Client: The site that interests me centers on a cysteine in a cysteine-rich loop of a cyanobacterial [2Fe-2S] ferredoxin. I have a 90-residue helical minibinder for it.

The target sequence is MASSYQVRLYNQAEGIDKTFEVPDATSILETAEEQGMELPYSCRQGICSTCTVKTILQGRGYANEGEVDQSEGSALSEEQIAQGYVLICIAHPLSNCVFETHKEVEVLN

The starting binder is DLYDELYDAYLEYREKILNASSKEEALKILILFQKDFFRIIDRYEEELIRDIHSRRERRRLRKYYKKEYEEYFNYFFNKLKEVVYNKFNQ

Predicted starting complex, target first:
């Protein structure tokens, strides 16, 4: 039962705007690296916050937009998860998603 | 040993934070600590599993060390965050 979702990674300051399909067996970070992207990471295990991105909530065209399974990670609080922060090194999309990258500083404030 | 290397890294980064002139600089130092912490972990793990040839034992070892790494990371990282907060007060 393989599925995939479109994920768009965006960051104007970093010159990033890429959209690609993420299969359910692969993390968002791993898939992005296969596309030749260089994104921040440290642990790759969900223990730290280096790979943090933030959902860009558009609310149009998709049910459950921005939904991910990041249950393997522990670095983000429930409040931060509710605010749309995602650990892409271990996150799997459950819907089409749009994220702004390079958001670690926001979860460390 | 691993703990001693991580503690030394913690002390180094604590000093860098105490010498930082802004919260922005201190947060960059926190980000670098995460990278250095896991660079040390990666080196240690690579050395440790080199002599273990059983896939089953490698998995067991990695699971065991992941829990320990998480405990050490949370301990040291939270202490560094506290230093940043106390120095630069929200």
């Amino acid at each position: 039962m393989a599925s995939s979702y479109q994920v768009r990674l965006y960051n104007q300051a970093e010159g990033i705007d890429k959209t690609f399909e993420v299969p359910d067996a692969t993390s968002i970070l791993e898939t992005a690296e296969e596309q030749g992207m260089e994104l921040p990471y440290s642990c790759r295990q969900g223990i730290c916050s280096t790979c943090t991105v933030k959902t860009i909530l558009q609310g149009r065209g998709y049910a459950n937009e921005g939904e991910v399974d990041q249950s393997e990670g522990s670095a983000l609080s429930e409040e931060q998860i509710a605010q749309g922060y995602v650990l892409i090194c271990i996150a799997h999309p459950l819907s089409n998603c749009v994220f702004e990258t390079h958001k670690e500083v926001e979860v460390l404030n | 040993d691993l703990y001693d290397e991580l503690y030394d890294a913690y002390l180094e980064y604590r000093e860098k934070i105490l010498n930082a002139s802004s919260k922005e600089e201190a947060l960059k130092i926190l980000i670098l600590f995460q990278k250095d912490f896991f660079r040390i972990i990666d080196r240690y793990e690579e050395e440790l599993i080199r002599d273990i040839h059983s896939r089953r034992e490698r998995r067991r070892l990695r699971k065991y060390y992941k829990k320990e790494y998480e405990e050490y990371f949370n301990y040291f990282f939270n202490k560094l965050k506290e230093v940043v907060y106390n120095k630069f007060n929200q």

How do they fit together?

Consultant: Every structure and binding outcome we discuss is a computed prediction, not a measurement. Your cysteine is the target's Cys48, in a loop with Ser42, Cys43, Gln45 and Ile47. A second patch lies at the target's C-terminal end, from Glu104 to Asn109. The binder's second helix sets Phe38 and Gln34 against the loop, and Leu27 and Ile31 against Leu108. Its third helix adds Lys66, Glu70 and Phe73 around Ile47. Each step mutates the best binder so far, which we call the parent sequence.

Client: What does I31H/E70M do?

Consultant: The pair is predicted to be strongly deleterious, and no reliable complex emerges. In the parent, Ile31 rests on the target's Glu104 and Leu108, while Glu70 lies against Ile47 and hydrogen-bonds to Ser74. Histidine brings a polar ring to a partly hydrophobic patch, and methionine cannot replace that bond. Either could be responsible.

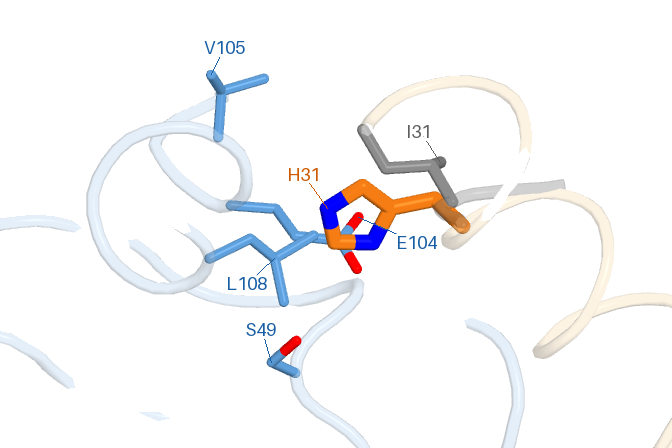
I31H, laid onto the parent's pose near Ser49, Glu104, Val105 and Leu108, with the old side chain gray, the new one orange and target residues blue. These views use one predicted model apiece and draw its polar contacts as dashes; some don't hold up in repeat predictions, and the text doesn't count them.

Client: What about E24L/Y69I?

Consultant: Predicted binding is stronger, and this becomes the parent sequence. Neither original residue has a steady target contact, whereas Leu24 grazes the target's Val105 and Ile69 grazes Ile47. The binder's Leu27 also gains contact with Asn109, and its Gln34 a hydrogen bond to Thr50. Extra hydrophobic surface at the rim may help, though the direct contacts are faint.

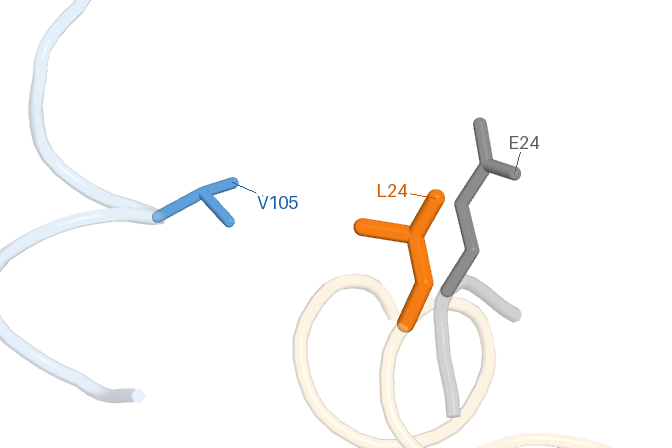
E24L beside the target's Val105.

Client: How does L27K/I31V/K66E fare?

Consultant: Predicted affinity falls, so the parent stays. Lys27 still reaches the target's Leu108 and bonds to its backbone, but Val31 keeps only Glu104, losing Val105 and Leu108. Lys66 packs on Gln45 and Ile47 and bonds to the backbones of Gln45 and Glu72, while Glu66 merely brushes Gln45. Glutamate cannot donate those bonds and may be repelled by this acidic target. The binder's Tyr85 also loses its bond to Leu108, so the blame cannot be assigned to any single change.

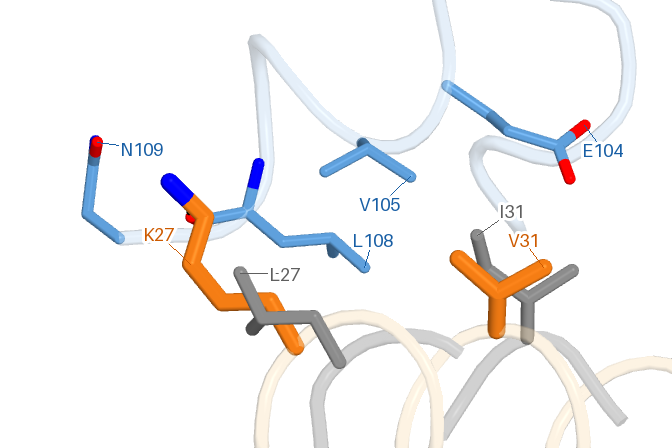
L27K and I31V with the target's Glu104, Val105, Leu108 and Asn109.

Client: And I31F/F38L?

Consultant: The predicted effect is strongly negative, with no trustworthy binding pose. The parent's Phe38 spans the target's Ser42, Cys43, Ile47 and Cys48, a surface that leucine may be too small to cover. Phenylalanine at 31 could meanwhile crowd the space isoleucine fills beside Leu108. Being hydrophobic is apparently not enough at one or both positions.

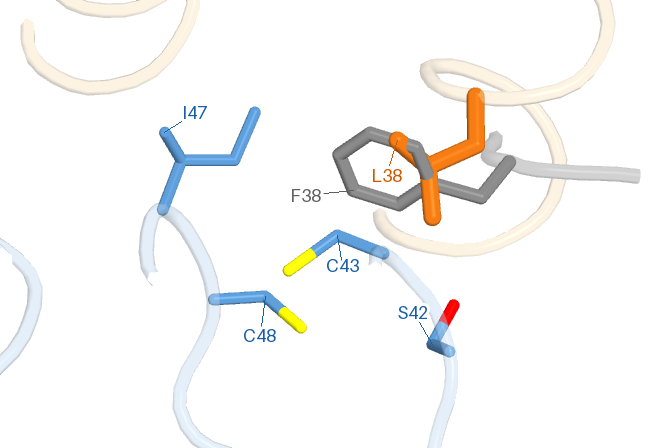
F38L with the target's Ser42, Cys43, Ile47 and Cys48.

Client: What happens with F77Y/Y85F?

Consultant: Predicted binding is weaker. Phe77 packs against the target's Leu108, but Tyr77 only skims it and Ser49. Tyr85 hydrogen-bonds to the Leu108 backbone, while Phe85, lacking the hydroxyl, has no lasting contact. The binder's Leu27 also lets go of Asn109. The parent seems to have the hydroxyl on the more useful ring.

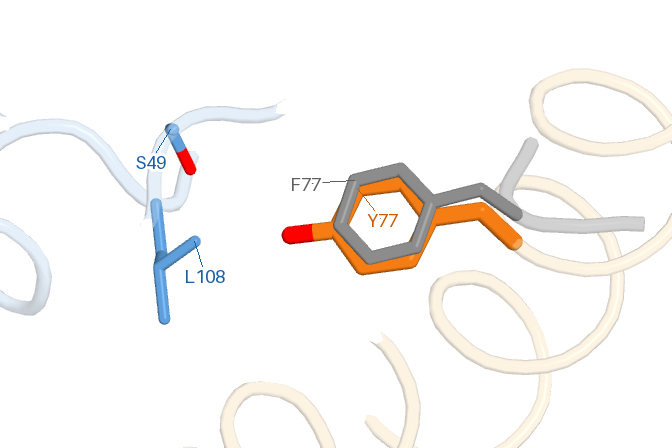
F77Y near the target's Ser49 and Leu108.

Client: What is the result of F38D/E70F?

Consultant: Predicted affinity falls sharply, and the complex cannot be placed with confidence. Aspartate replaces the ring covering the target's Ile47 and Cys48 with a small charged group that is costly to bury. Phenylalanine at 70 cannot bond to Ser74 as glutamate does. Both are plausible causes, but there are no new contacts to judge by.

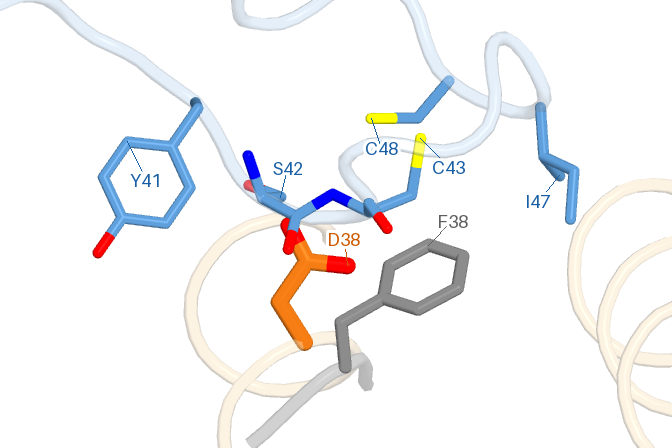
F38D, laid onto the parent's pose near the target's Tyr41, Ser42, Cys43, Ile47 and Cys48.

Client: How about E70D/Y85V?

Consultant: This step is predicted to be deleterious. Asp70 keeps the packing on the target's Ile47 but loses the bond to Ser74, presumably because it is one carbon shorter than glutamate. Val85 gives up tyrosine's bond to the Leu108 backbone and makes no steady contact instead. Retaining the charge at 70 does not preserve the reach.

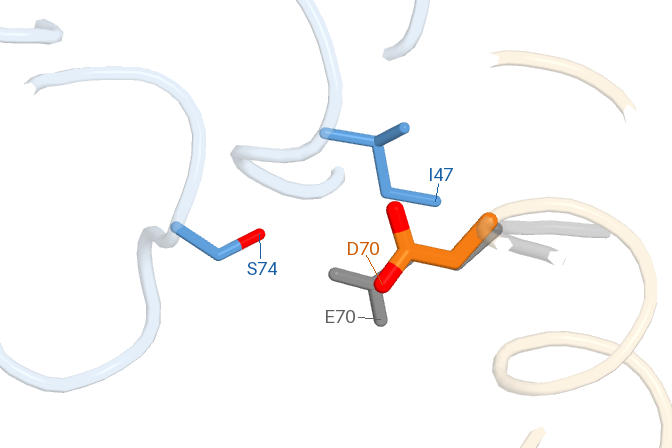
E70D with the target's Ile47 and Ser74.

Client: What does L27Y/F38L give?

Consultant: Much weaker predicted binding, without a dependable pose. Tyrosine may be too bulky where Leu27 meets the target's Leu108 and Asn109, and leucine again removes the ring from the cysteine loop. Every variant lacking Phe38 has lost its pose, which suggests an anchor, although each carries a second mutation.

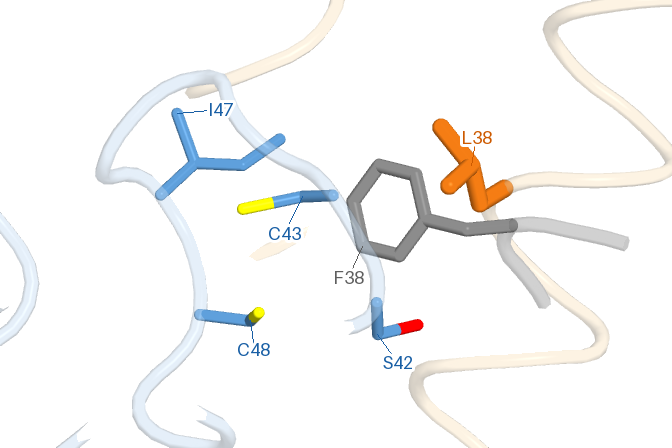
F38L against the target's Ser42, Cys43, Ile47 and Cys48.

Client: What about Y7E/K35Y/K67P?

Consultant: The predicted effect is positive, and all three pass into the parent sequence. Lys35 only brushes the target's Ser42 and Thr50, whereas Tyr35 packs against both. A flat ring plausibly covers these small residues better than a flexible lysine. Positions 7 and 67 have no steady target contact before or after. Tyr35 is thus the likeliest contributor, and the result is no general endorsement of proline in a helix.

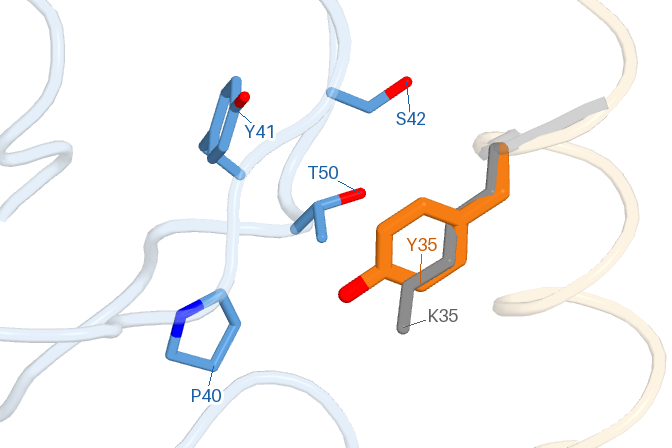
K35Y with the target's Pro40, Tyr41, Ser42 and Thr50.

Client: And K23R/K66F?

Consultant: Predicted affinity falls. Arg23 hydrogen-bonds to the target's Asn109 just as lysine does. Phe66 preserves the packing on Gln45 and Ile47 but cannot bond to the backbones of Gln45 and Glu72. Together with the earlier glutamate, this suggests that position 66 needs lysine's charged, hydrogen-donating tip as well as its hydrocarbon stem.

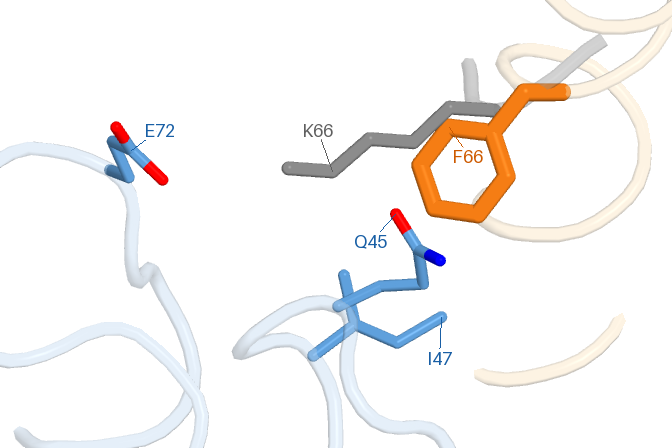
K66F with the target's Gln45, Ile47 and Glu72.

Client: How does Y35E/S54D turn out?

Consultant: Binding is predicted to be weaker. Where Tyr35 covers the target's Ser42 and Thr50, Glu35 just grazes Ser42. Position 54, in a binder loop, makes no steady contact as either residue. This supports the value of the ring at 35, though added negative charge could also matter.

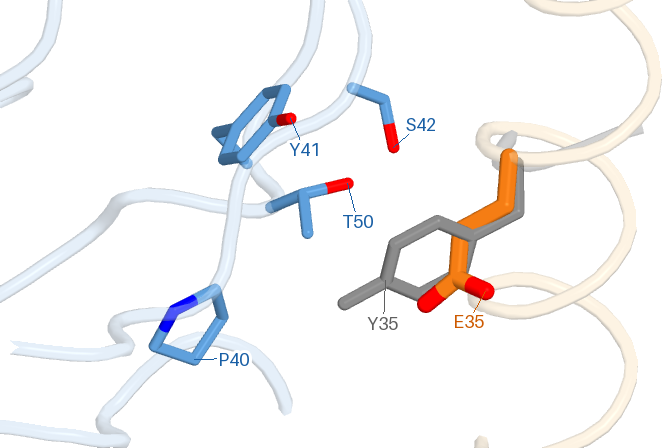
Y35E with the target's Pro40, Tyr41, Ser42 and Thr50.

Client: What comes of K28R/Y72I?

Consultant: The pair is predicted to be beneficial and joins the parent sequence. Lys28 has no steady contact, while Arg28 lightly touches the target's Val105. The binder's position 72 stays off the target as either residue, and its Gln34 gains packing on Thr50. A subtle improvement in seating is possible, but these contacts explain little.

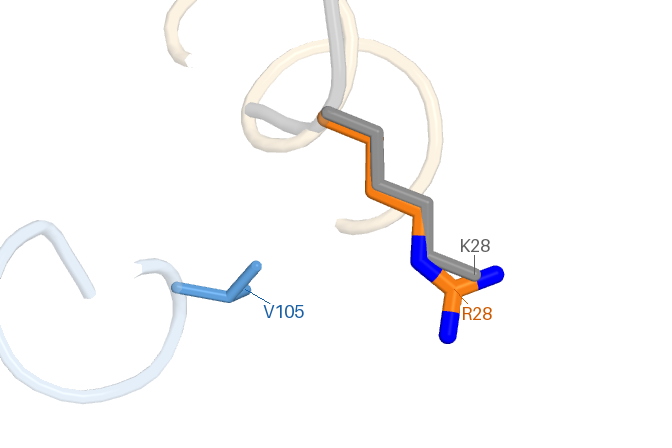
K28R beside the target's Val105.

Client: What about D4G/E5D?

Consultant: They are predicted to be neutral, and the parent is kept. Both positions lie in the binder's first helix, with no steady target contact before or after. The binder's Arg62 loses a hydrogen bond to the target's Cys43 backbone, at no evident cost.

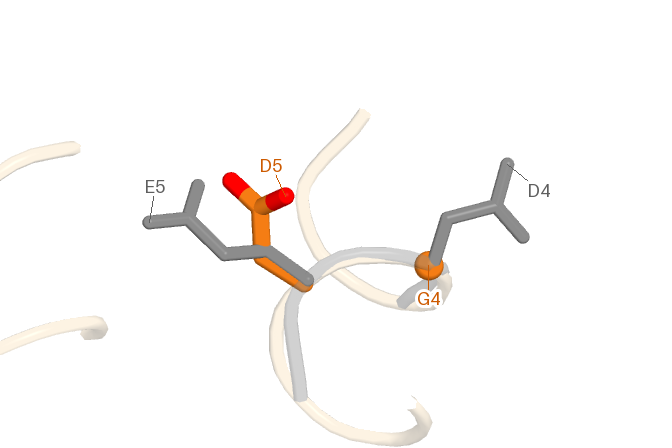
D4G and E5D, with no target residue close enough to draw.

Client: And R56I/F88Y?

Consultant: Predicted affinity is essentially unchanged, so neither is adopted. Both sit in the third helix, and neither the old nor the new side chains engage the target, which probably explains the indifference.

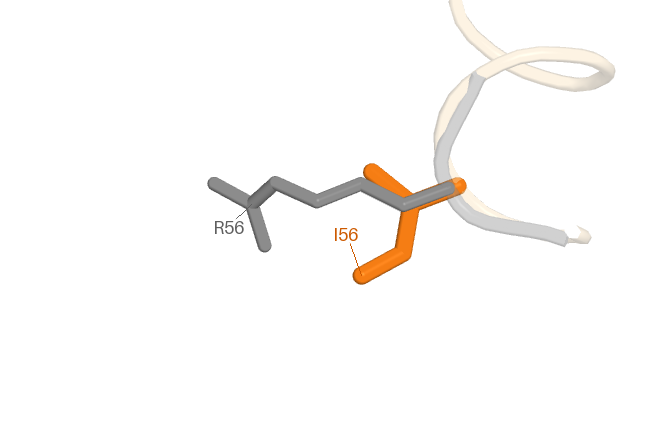
R56I, with no target residue near enough to show.

Client: What does R55K/R56I do?

Consultant: The predicted effect is again neutral, and the parent stands. Neither position holds a target contact in either form. Isoleucine at 56 has now been tolerated in two pairings, suggesting that the arginine there contributes little.

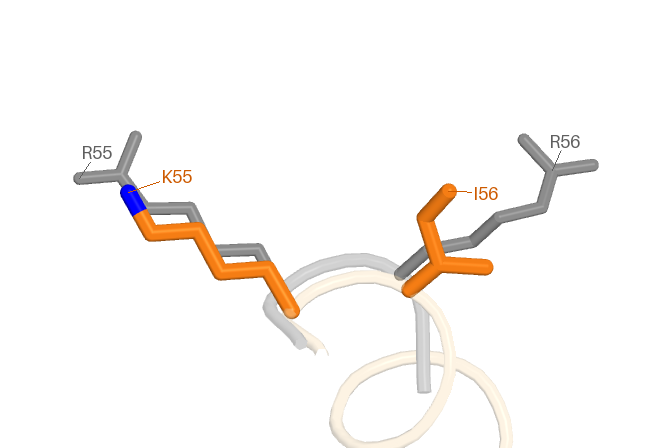
R55K and R56I, with no target residue within drawing range.

Client: What about K23S/K81I?

Consultant: Predicted binding weakens, and both are set aside. Ser23 loses lysine's hydrogen bond to the target's Asn109, probably for lack of reach, and Ile81 loses a faint touch on Leu108. In the second helix, Leu27 comes off Val105 and Leu30 off Leu108, while Gln34 trades packing on Thr50 for a bond to Glu104. The grip on the target's C-terminal end appears to loosen.

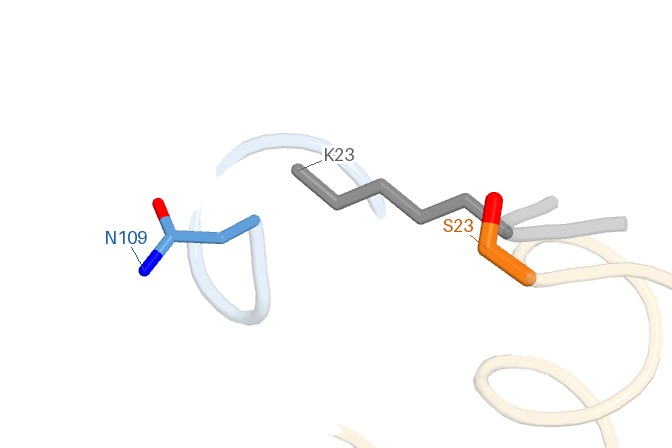
K23S near the target's Asn109.

Client: Which design is best overall?

Consultant: The one carrying Y7E/E24L/K28R/K35Y/K67P/Y69I/Y72I. Its predicted binding is far stronger than that of the starting binder, and its interface is modelled with confidence.

Its sequence is DLYDELEDAYLEYREKILNASSKLEALRILILFQYDFFRIIDRYEEELIRDIHSRRERRRLRKYYKPEIEEIFNYFFNKLKEVVYNKFNQ

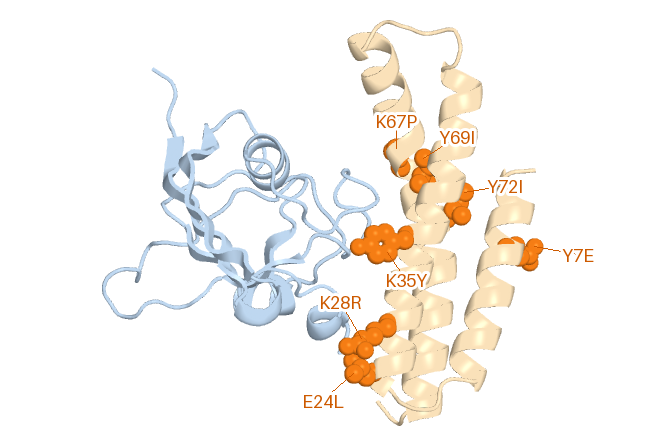
The whole final complex, with the target pale blue, the binder pale orange and side chains that differ from the start as orange spheres.

Client: So what does this target want from a binder?

Consultant: The predictions favor aromatic cover over the target's cysteine loop, with the binder's Phe38 and Phe73 on Ile47 and Cys48, and Tyr35 on Ser42 and Thr50. Beside them, Gln34 hydrogen-bonds to Ser49. Around the target's Leu108, they favor the aliphatic Leu27, Leu30 and Ile31, together with Phe77.

At the edges, they favor polar side chains long enough to reach their target partners: Lys66 to the Gln45 and Glu72 backbones, Glu70 to Ser74, Lys23 to Asn109, and Tyr85 to the Leu108 backbone.

They argue against giving up the rings at binder positions 35 and 38, resizing Ile31, placing acids at 35, 38 or 66, and shortening or removing those hydrogen-bonding groups. Because the mutations come in combinations, each of these preferences remains an inference.